Scientist: The target is acyl carrier protein from Pseudomonadota: MVTLKQAILDPKSSFGTPQEVMGASNFSLDEKIIILKLWAYDAEQLEIAEEENMTGTDDDMLKHIIDCLSTLEKQKAMS

The starting nanobody, numbered sequentially along its chain, is: QVQLVQSGGGLVQAGGSLRLSCAASVRIDRFLWVGWYRQAPGKQRELVADIFWSGRTEYADSGKGRFTISRDNAKNTVYLQMNRLKPEDTAVYYCHAYIGIRRLIQAWGQGTQVTVSS

Predicted complex (target, then binder):
């Protein structure tokens, strides 16, 4: 079982995909939003660090995180 | 930068209570969490309790049921209420704050000694 601290400190290791954050029933909407924001920050920093190696697979992860985050932020705005 | 100033602690007999305080130089509602760690001589630093911006609390098993973490946003202070203290609770207690989505900002308090006599 993933604690909020573990999810915040290392989202990638805590969840296999951003969609798994979306389905985590033990976290609130606001908690999921923060987890995804931190994961997006990590993904952006990894992409920056890998610029000399020209990898494209990390772009797909960041886009997926952003799509999930957009969904949750729309849900928050409607509540 | 963010400064955490601890107060409380000291010597208490087993079965007694203490309340530790951790006052922040900035508003604590900006922190992802504030928590308490402790370190006994010859042991690794271990988590005691955390309180998150959402109000969620998490406790280590060693203090569960005896310790309560709380916050007062108006005073920018986080508290650890420790009841039914045992000699094995003897340690230096540190507060720790983790701030912001950029991950690079965290702060530690200076530490306070808690000694529980048998």
């Amino acid at each position: 079982m993933v604690t909020l601290k573990q999810a915040i400190l290392d989202p990638k290791s805590s969840f296999g995909t951003p969609q798994e954050v979306m389905g985590a029933s033990n976290f609130s909407l606001d908690e999921k939003i923060i987890i995804l924001k931190l994961w997006a920050y990590d993904a952006e920093q990894l992409e920056i660090a890998e610029e000399e190696n020209m990898t494209g697979t990390d772009d797909d992860m960041l886009k997926h995180i952003i799509d999930c985050l957009s969904t949750l932020e729309k849900q928050k705005a409607m509540s | 930068q963010v400064q955490l100033v601890q107060s409380g602690g000291g010597l208490v007999q087993a079965g007694g209570s203490l309340r530790l305080s951790c006052a922040a130089s900035v508003r604590i509602d900006r922190f992802l969490w504030v928590g308490w760690y402790r370190q006994a001589p010859g042991k690794q630093r271990e988590l005691v309790a955390d309180i998150f911006w959402s109000g969620r609390t998490e406790y280590a098993d060693s203090g569960k049921g005896r310790f309560t973490i709380s916050r007062d946003n108006a005073k920018n202070t986080v508290y650890l209420q420790m009841n039914r203290l045992k000699p094995e609770d003897t340690a230096v207690y540190y507060c720790h704050a983790y701030i912001g989505i950029r991950r690079l900002i965290q702060a530690w308090g200076q530490g306070t000694q808690v000694t529980v006599s048998s």

Colleague: All the structures and binding outcomes we discuss are computed, and none is measured.

Scientist: The first mutant is R103G, in CDR3. The arginine lies against the target's L38 and Y41, forms a salt bridge with D42, and hydrogen-bonds to the backbone of I8 and L9. What happens?

Colleague: The modelled interaction gets stronger, and this becomes the parent sequence. Glycine makes no lasting contact, but binder I101 now reaches target Y41, and binder R102 bonds to the target's I8 backbone. Removing one arginine may let its neighbour take over in a more comfortable loop shape.

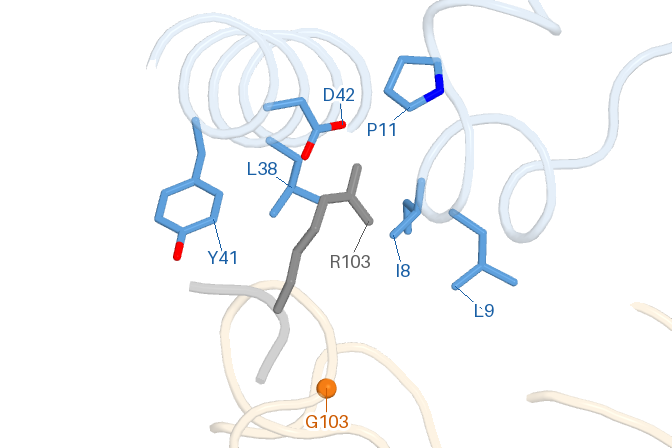
R103G near target I8, L9, L38, Y41 and D42, with the old side chain gray, the new residue orange and target residues blue. Here and below, any dashes link polar atoms that lie close in one sampled model; the description keeps to bonds found in a majority of the models.

Scientist: What about L32V with F52I? In CDR1, L32 only grazes target I34, while F52 in CDR2 rests on target L4, K5 and I8.

Colleague: The modelled interaction gets much weaker, and no reliable binding arrangement emerges. Isoleucine probably cannot cover that patch as a flat ring does, though the two substitutions cannot be judged separately.

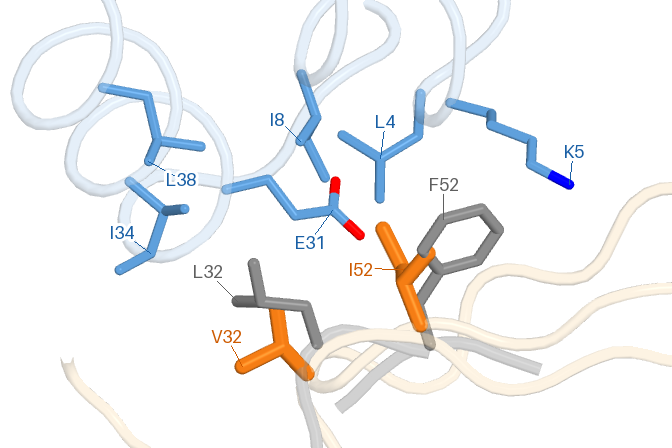
L32V and F52I laid onto the parent's pose, near target L4, K5, I8 and I34.

Scientist: Next is D50N with Y98R. The binder's D50 forms a salt bridge with target K5, and its Y98 leans on target L9.

Colleague: This pair greatly weakens the modelled interaction. Both new residues only brush those partners. Binder E58 pairs with K5 instead, giving up its contact with target T3 and its bond to the L4 backbone. Neutralizing D50 may draw E58 out of place, although Y98R could contribute.

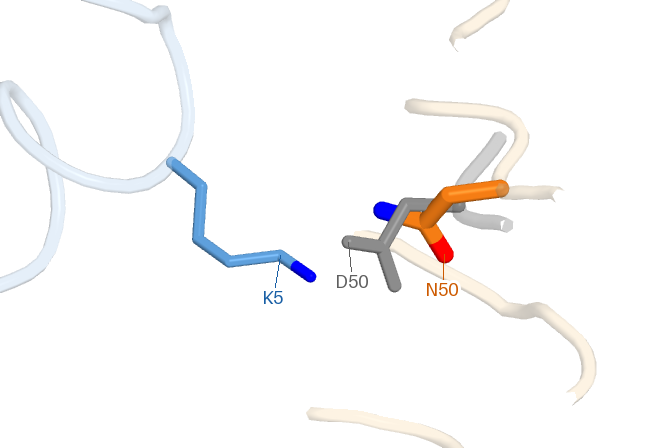
D50N beside target K5.

Scientist: And Y98H with I101D? In the parent sequence, Y98 meets target L9, and I101 sits against target L38 and Y41.

Colleague: The predicted interaction is weaker. Histidine hardly reaches L9, and aspartate just skims L38. A carboxylate is costly to strip of water and probably suits this nonpolar surface poorly, but either substitution could be responsible.

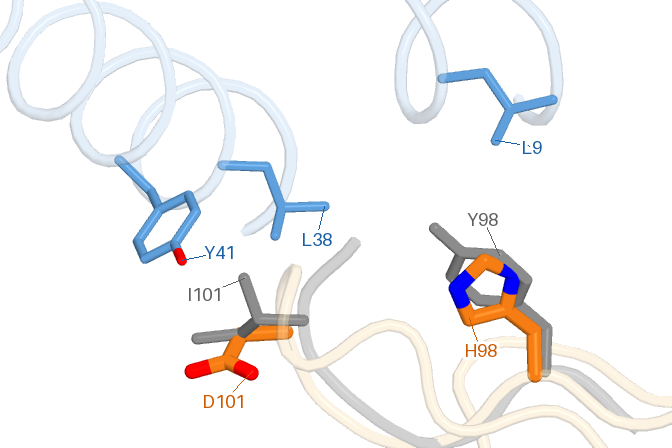
Y98H and I101D with target L9, L38 and Y41.

Scientist: How does R102W fare? That arginine now bonds to the target's backbone at I8 and L9, lies against Y41 and pairs with D42.

Colleague: The modelled interaction becomes far weaker. Tryptophan keeps only the Y41 contact, and binder I101 loses its own contact there. An aromatic surface apparently cannot make up for arginine's charge and hydrogen bonds.

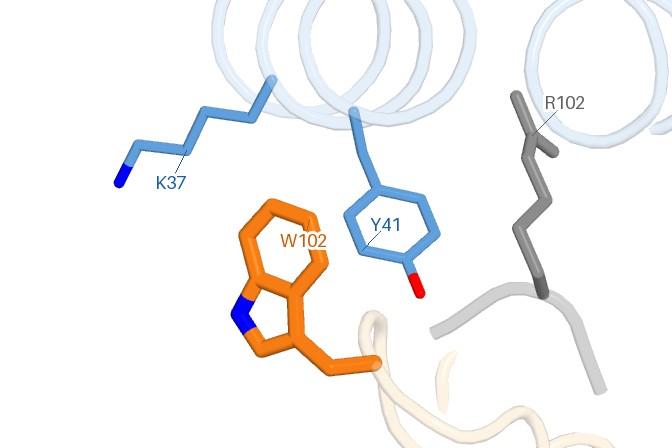
R102W near target K37 and Y41, with the parent laid onto the new pose.

Scientist: Take E58L, in CDR2. The glutamate touches target T3 and L4 and hydrogen-bonds to the L4 backbone.

Colleague: That gives a much weaker modelled interaction, with no dependable placement of the binder. Leucine's side chain cannot accept a hydrogen bond, so a polar anchor is probably lost.

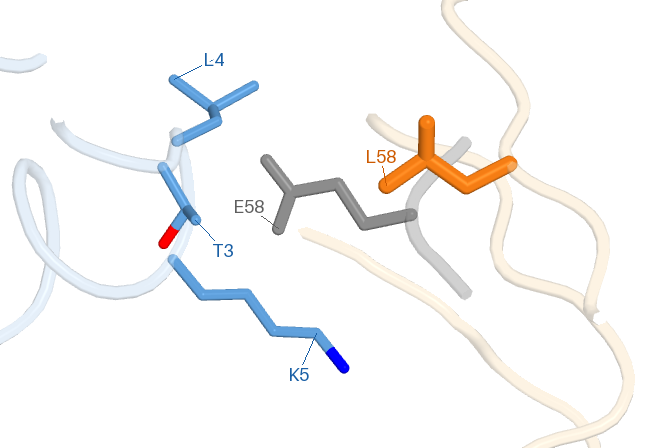
E58L beside target T3, L4 and K5.

Scientist: What does W33F do? This CDR1 tryptophan rests against target K5 and L9.

Colleague: It strengthens the modelled interaction and joins R103G in the parent sequence. Phenylalanine contacts target K5 and I8. Binder E58 adds a bond to the K5 backbone, and binder R102 reaches target L38. The smaller ring may let the surfaces settle together more closely.

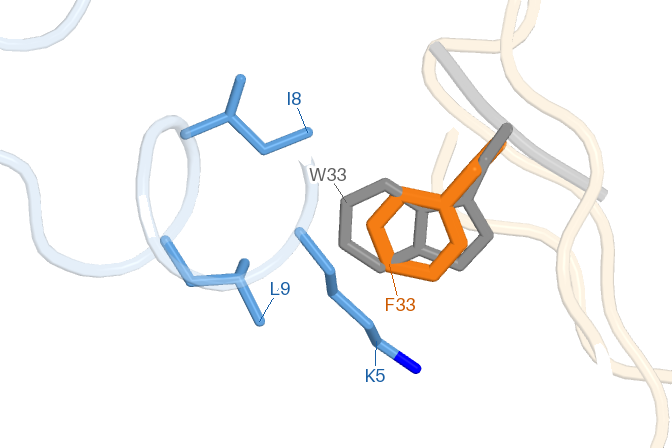
W33F with target K5, I8 and L9.

Scientist: And G100Q? This CDR3 glycine has no persistent contact with the target.

Colleague: The modelled interaction gets weaker. Glutamine finds no partner either, while binder E58 and R102 lose their bonds to the backbone of target K5 and L9, respectively. Direct contacts don't explain this; perhaps the loop needs glycine's flexibility.

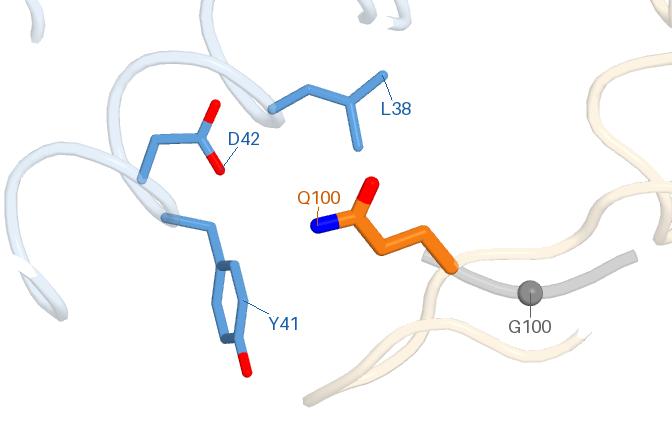
G100Q near target L38, Y41 and D42.

Scientist: Next comes W53L. In CDR2, the tryptophan spans target L4, I8, E31 and I34.

Colleague: The predicted interaction weakens sharply, and the binder's position becomes uncertain. Leucine is hydrophobic too, but probably too small to bridge those helical residues.

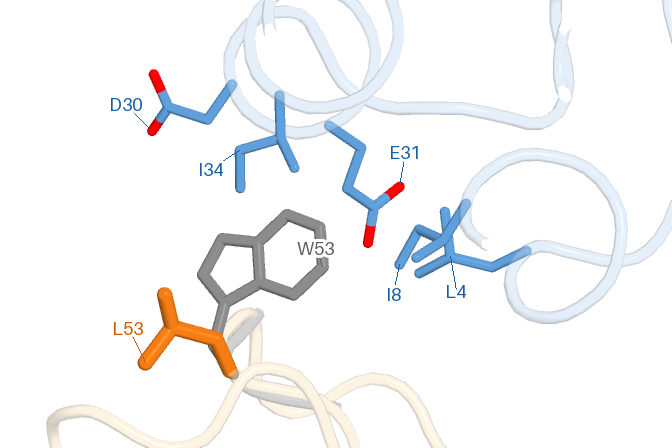
W53L among target L4, I8, E31 and I34.

Scientist: What about D50S alone? The aspartate lies against target K5 and pairs with its charge.

Colleague: Here the modelled interaction is much weaker. Serine makes no stable contact. Binder L47 now touches K5, but binder F33 loses target I8, and binder E58 no longer rests on target T3 and L4. This single substitution suggests that the salt bridge helps seat the surrounding interface.

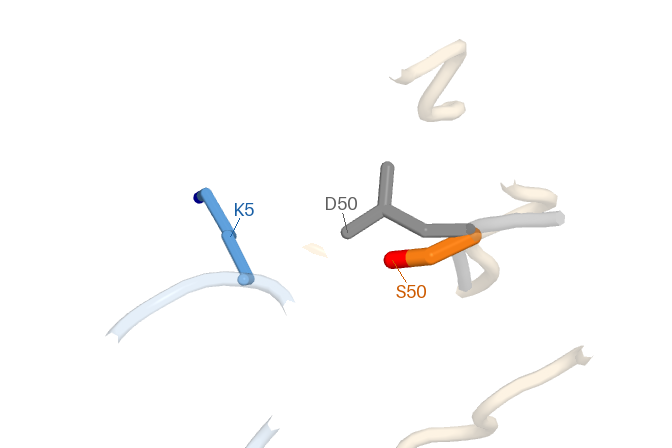
D50S beside target K5.

Scientist: Consider R56S with E58M. R56 touches target L4 and F27, bonds to the N26 backbone and forms a salt bridge with E31. Binder E58 touches target T3 and L4 and bonds to the backbone of L4 and K5.

Colleague: Together they make the modelled interaction far weaker, leaving no convincing complex. Serine lacks arginine's reach and charge, and methionine lacks the carboxylate, so lost polar contacts are the likely cause. Their separate shares are unknown.

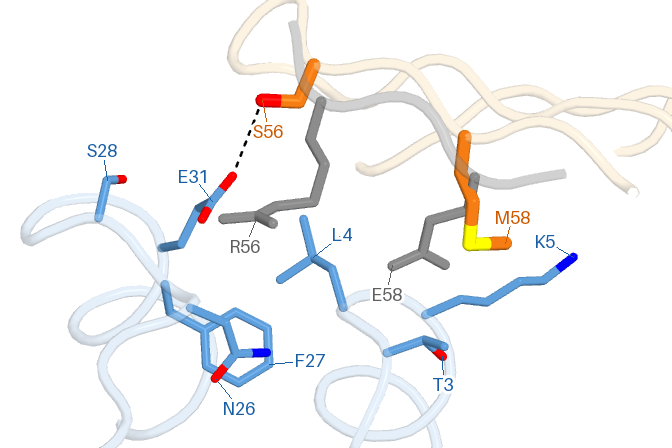
R56S and E58M with target T3, L4, K5, N26, F27 and E31.

Scientist: And W53M, replacing the ring that covers target L4, I8, E31 and I34?

Colleague: The modelled interaction weakens greatly, and the binder cannot be placed with confidence. A flexible hydrophobic chain seems no substitute for the broad, rigid indole.

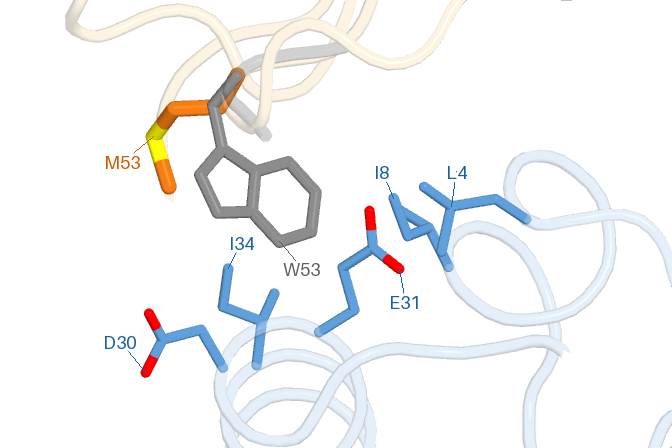
W53M among target L4, I8, E31 and I34.

Scientist: How about F33Y with R56V? F33 contacts target K5 and I8, while binder R56 engages target L4, N26, F27 and E31.

Colleague: The result is a far weaker predicted interaction, without a trustworthy binding geometry. Valine cannot supply arginine's salt bridge or side-chain hydrogen bond, and tyrosine's hydroxyl might fit poorly. Either could account for it.

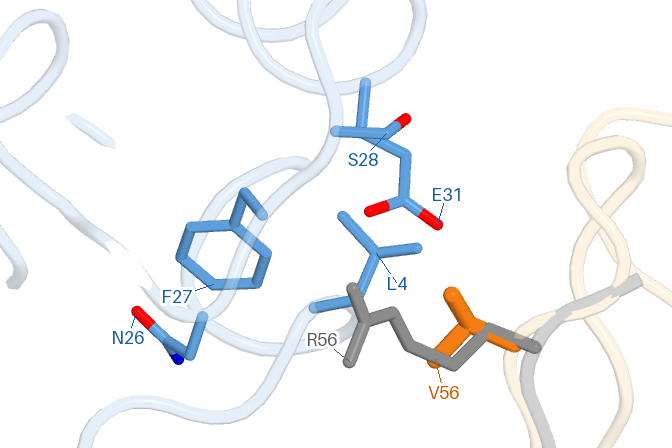
R56V laid onto the parent's pose, near target L4, N26, F27 and E31.

Scientist: Now Y98V with L104R, both in CDR3. Y98 leans on target L9, and L104 has no regular partner on the target.

Colleague: The modelled interaction gets stronger, and both substitutions enter the parent sequence. V98 makes no lasting contact, but R104 bonds to the target's backbone at I8 and L38, lies along L9 and L38, and pairs with D42. Binder R102 releases the I8 and L9 backbone, while binder L32 and I101 gain target L38 and K37, respectively. Position 104 may be a better base for an arginine reaching this site, though Y98V could also help.

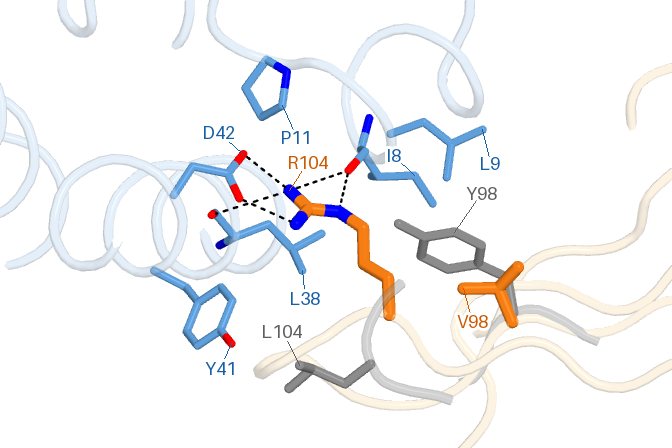
Y98V and L104R near target I8, L9, L38 and D42, with the previous parent laid onto the new pose.

Scientist: What does W53L do in this new parent sequence? The tryptophan still spans target L4, I8, E31 and I34.

Colleague: Again the modelled interaction gets much weaker. Leucine retains only I34, and binder R56 and E58 lose their respective contact and backbone bond with target L4. The large ring appears to support its neighbours too.

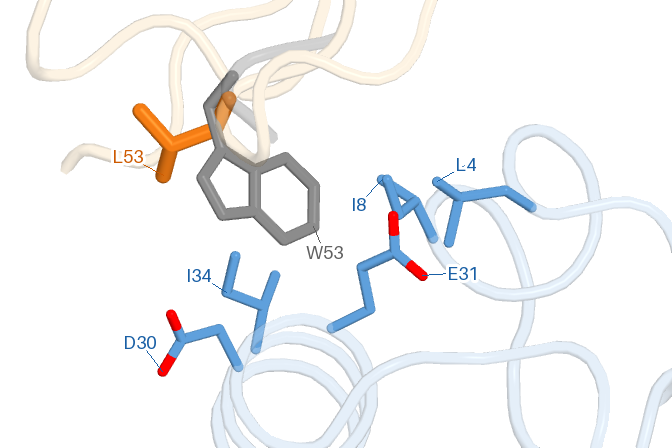
W53L with target L4, I8, D30, E31 and I34.

Scientist: And W53Y, putting a different aromatic residue against that same patch?

Colleague: The predicted interaction is far weaker. Tyrosine also keeps only target I34, and binder E58 loses its bond to the target's L4 backbone. Tryptophan's size and shape probably matter more than aromatic character alone.

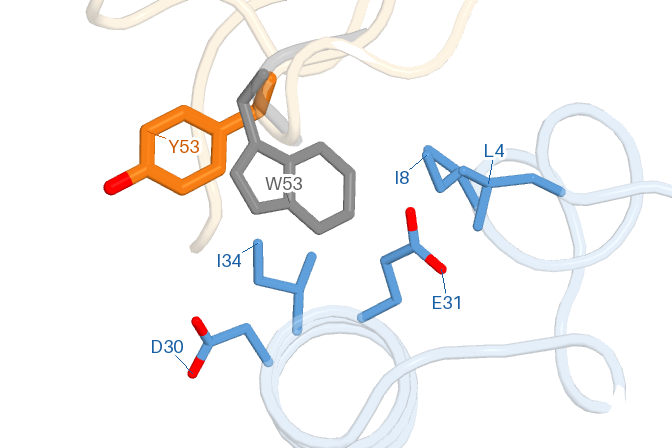
W53Y among target L4, I8, E31 and I34.

Scientist: What about F52Y? The phenylalanine rests on target L4, K5 and I8.

Colleague: It weakens the modelled interaction. Tyrosine keeps those contacts and adds a hydrogen bond to the K5 backbone. However, binder D50 no longer lies snugly against K5, and binder E58 loses its bond to the L4 backbone. Accommodating the hydroxyl may cost more than its bond returns.

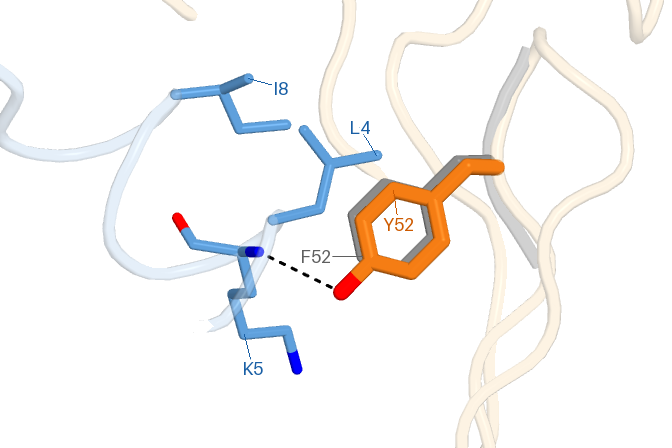
F52Y with target L4, K5 and I8.

Scientist: Which design comes out best overall?

Colleague: The one carrying W33F, Y98V, R103G and L104R. Its modelled interaction is far stronger than the starting nanobody's, and its interface is predicted with confidence. Its sequence is: QVQLVQSGGGLVQAGGSLRLSCAASVRIDRFLFVGWYRQAPGKQRELVADIFWSGRTEYADSGKGRFTISRDNAKNTVYLQMNRLKPEDTAVYYCHAVIGIRGRIQAWGQGTQVTVSS

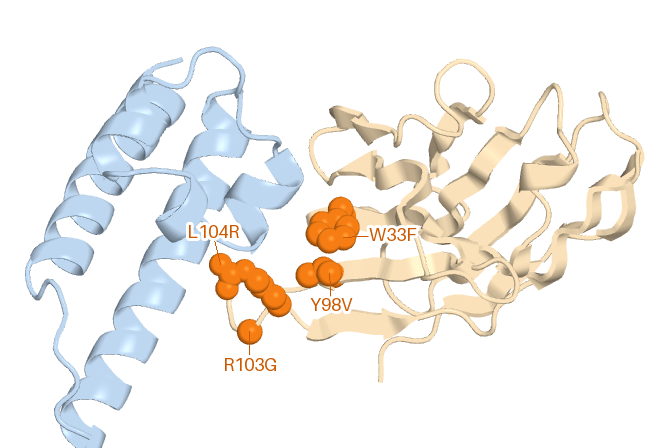
The whole final complex, with the target pale blue, the binder pale orange and the side chains that differ from the start as orange spheres.

Scientist: So what does this target want from a binder?

Colleague: The predictions favor closely fitted rings over the target's L4, K5, I8 and I34: phenylalanine at binder positions 33 and 52, and tryptophan at 53. Around these they favor polar anchors, with binder D50 pairing with target K5 and binder E58 bonding to the target's L4 backbone. Binder R56 pairs with target E31, though no mutant isolates its contribution.

In CDR3, they favor an arginine that reaches both target D42 and the backbone near I8, a role R104 fills in the best design. Beside it, binder I101 covers target K37 and L38, binder R102 meets target Y41 and E44, and glycines at 100 and 103 may let the loop fit.

They argue against shrinking the binder's W53, removing the carboxylates at 50 or 58, or trading an engaged arginine for an aromatic ring. They also discourage adding a hydrogen bond, as F52Y does, at the expense of neighbouring contacts.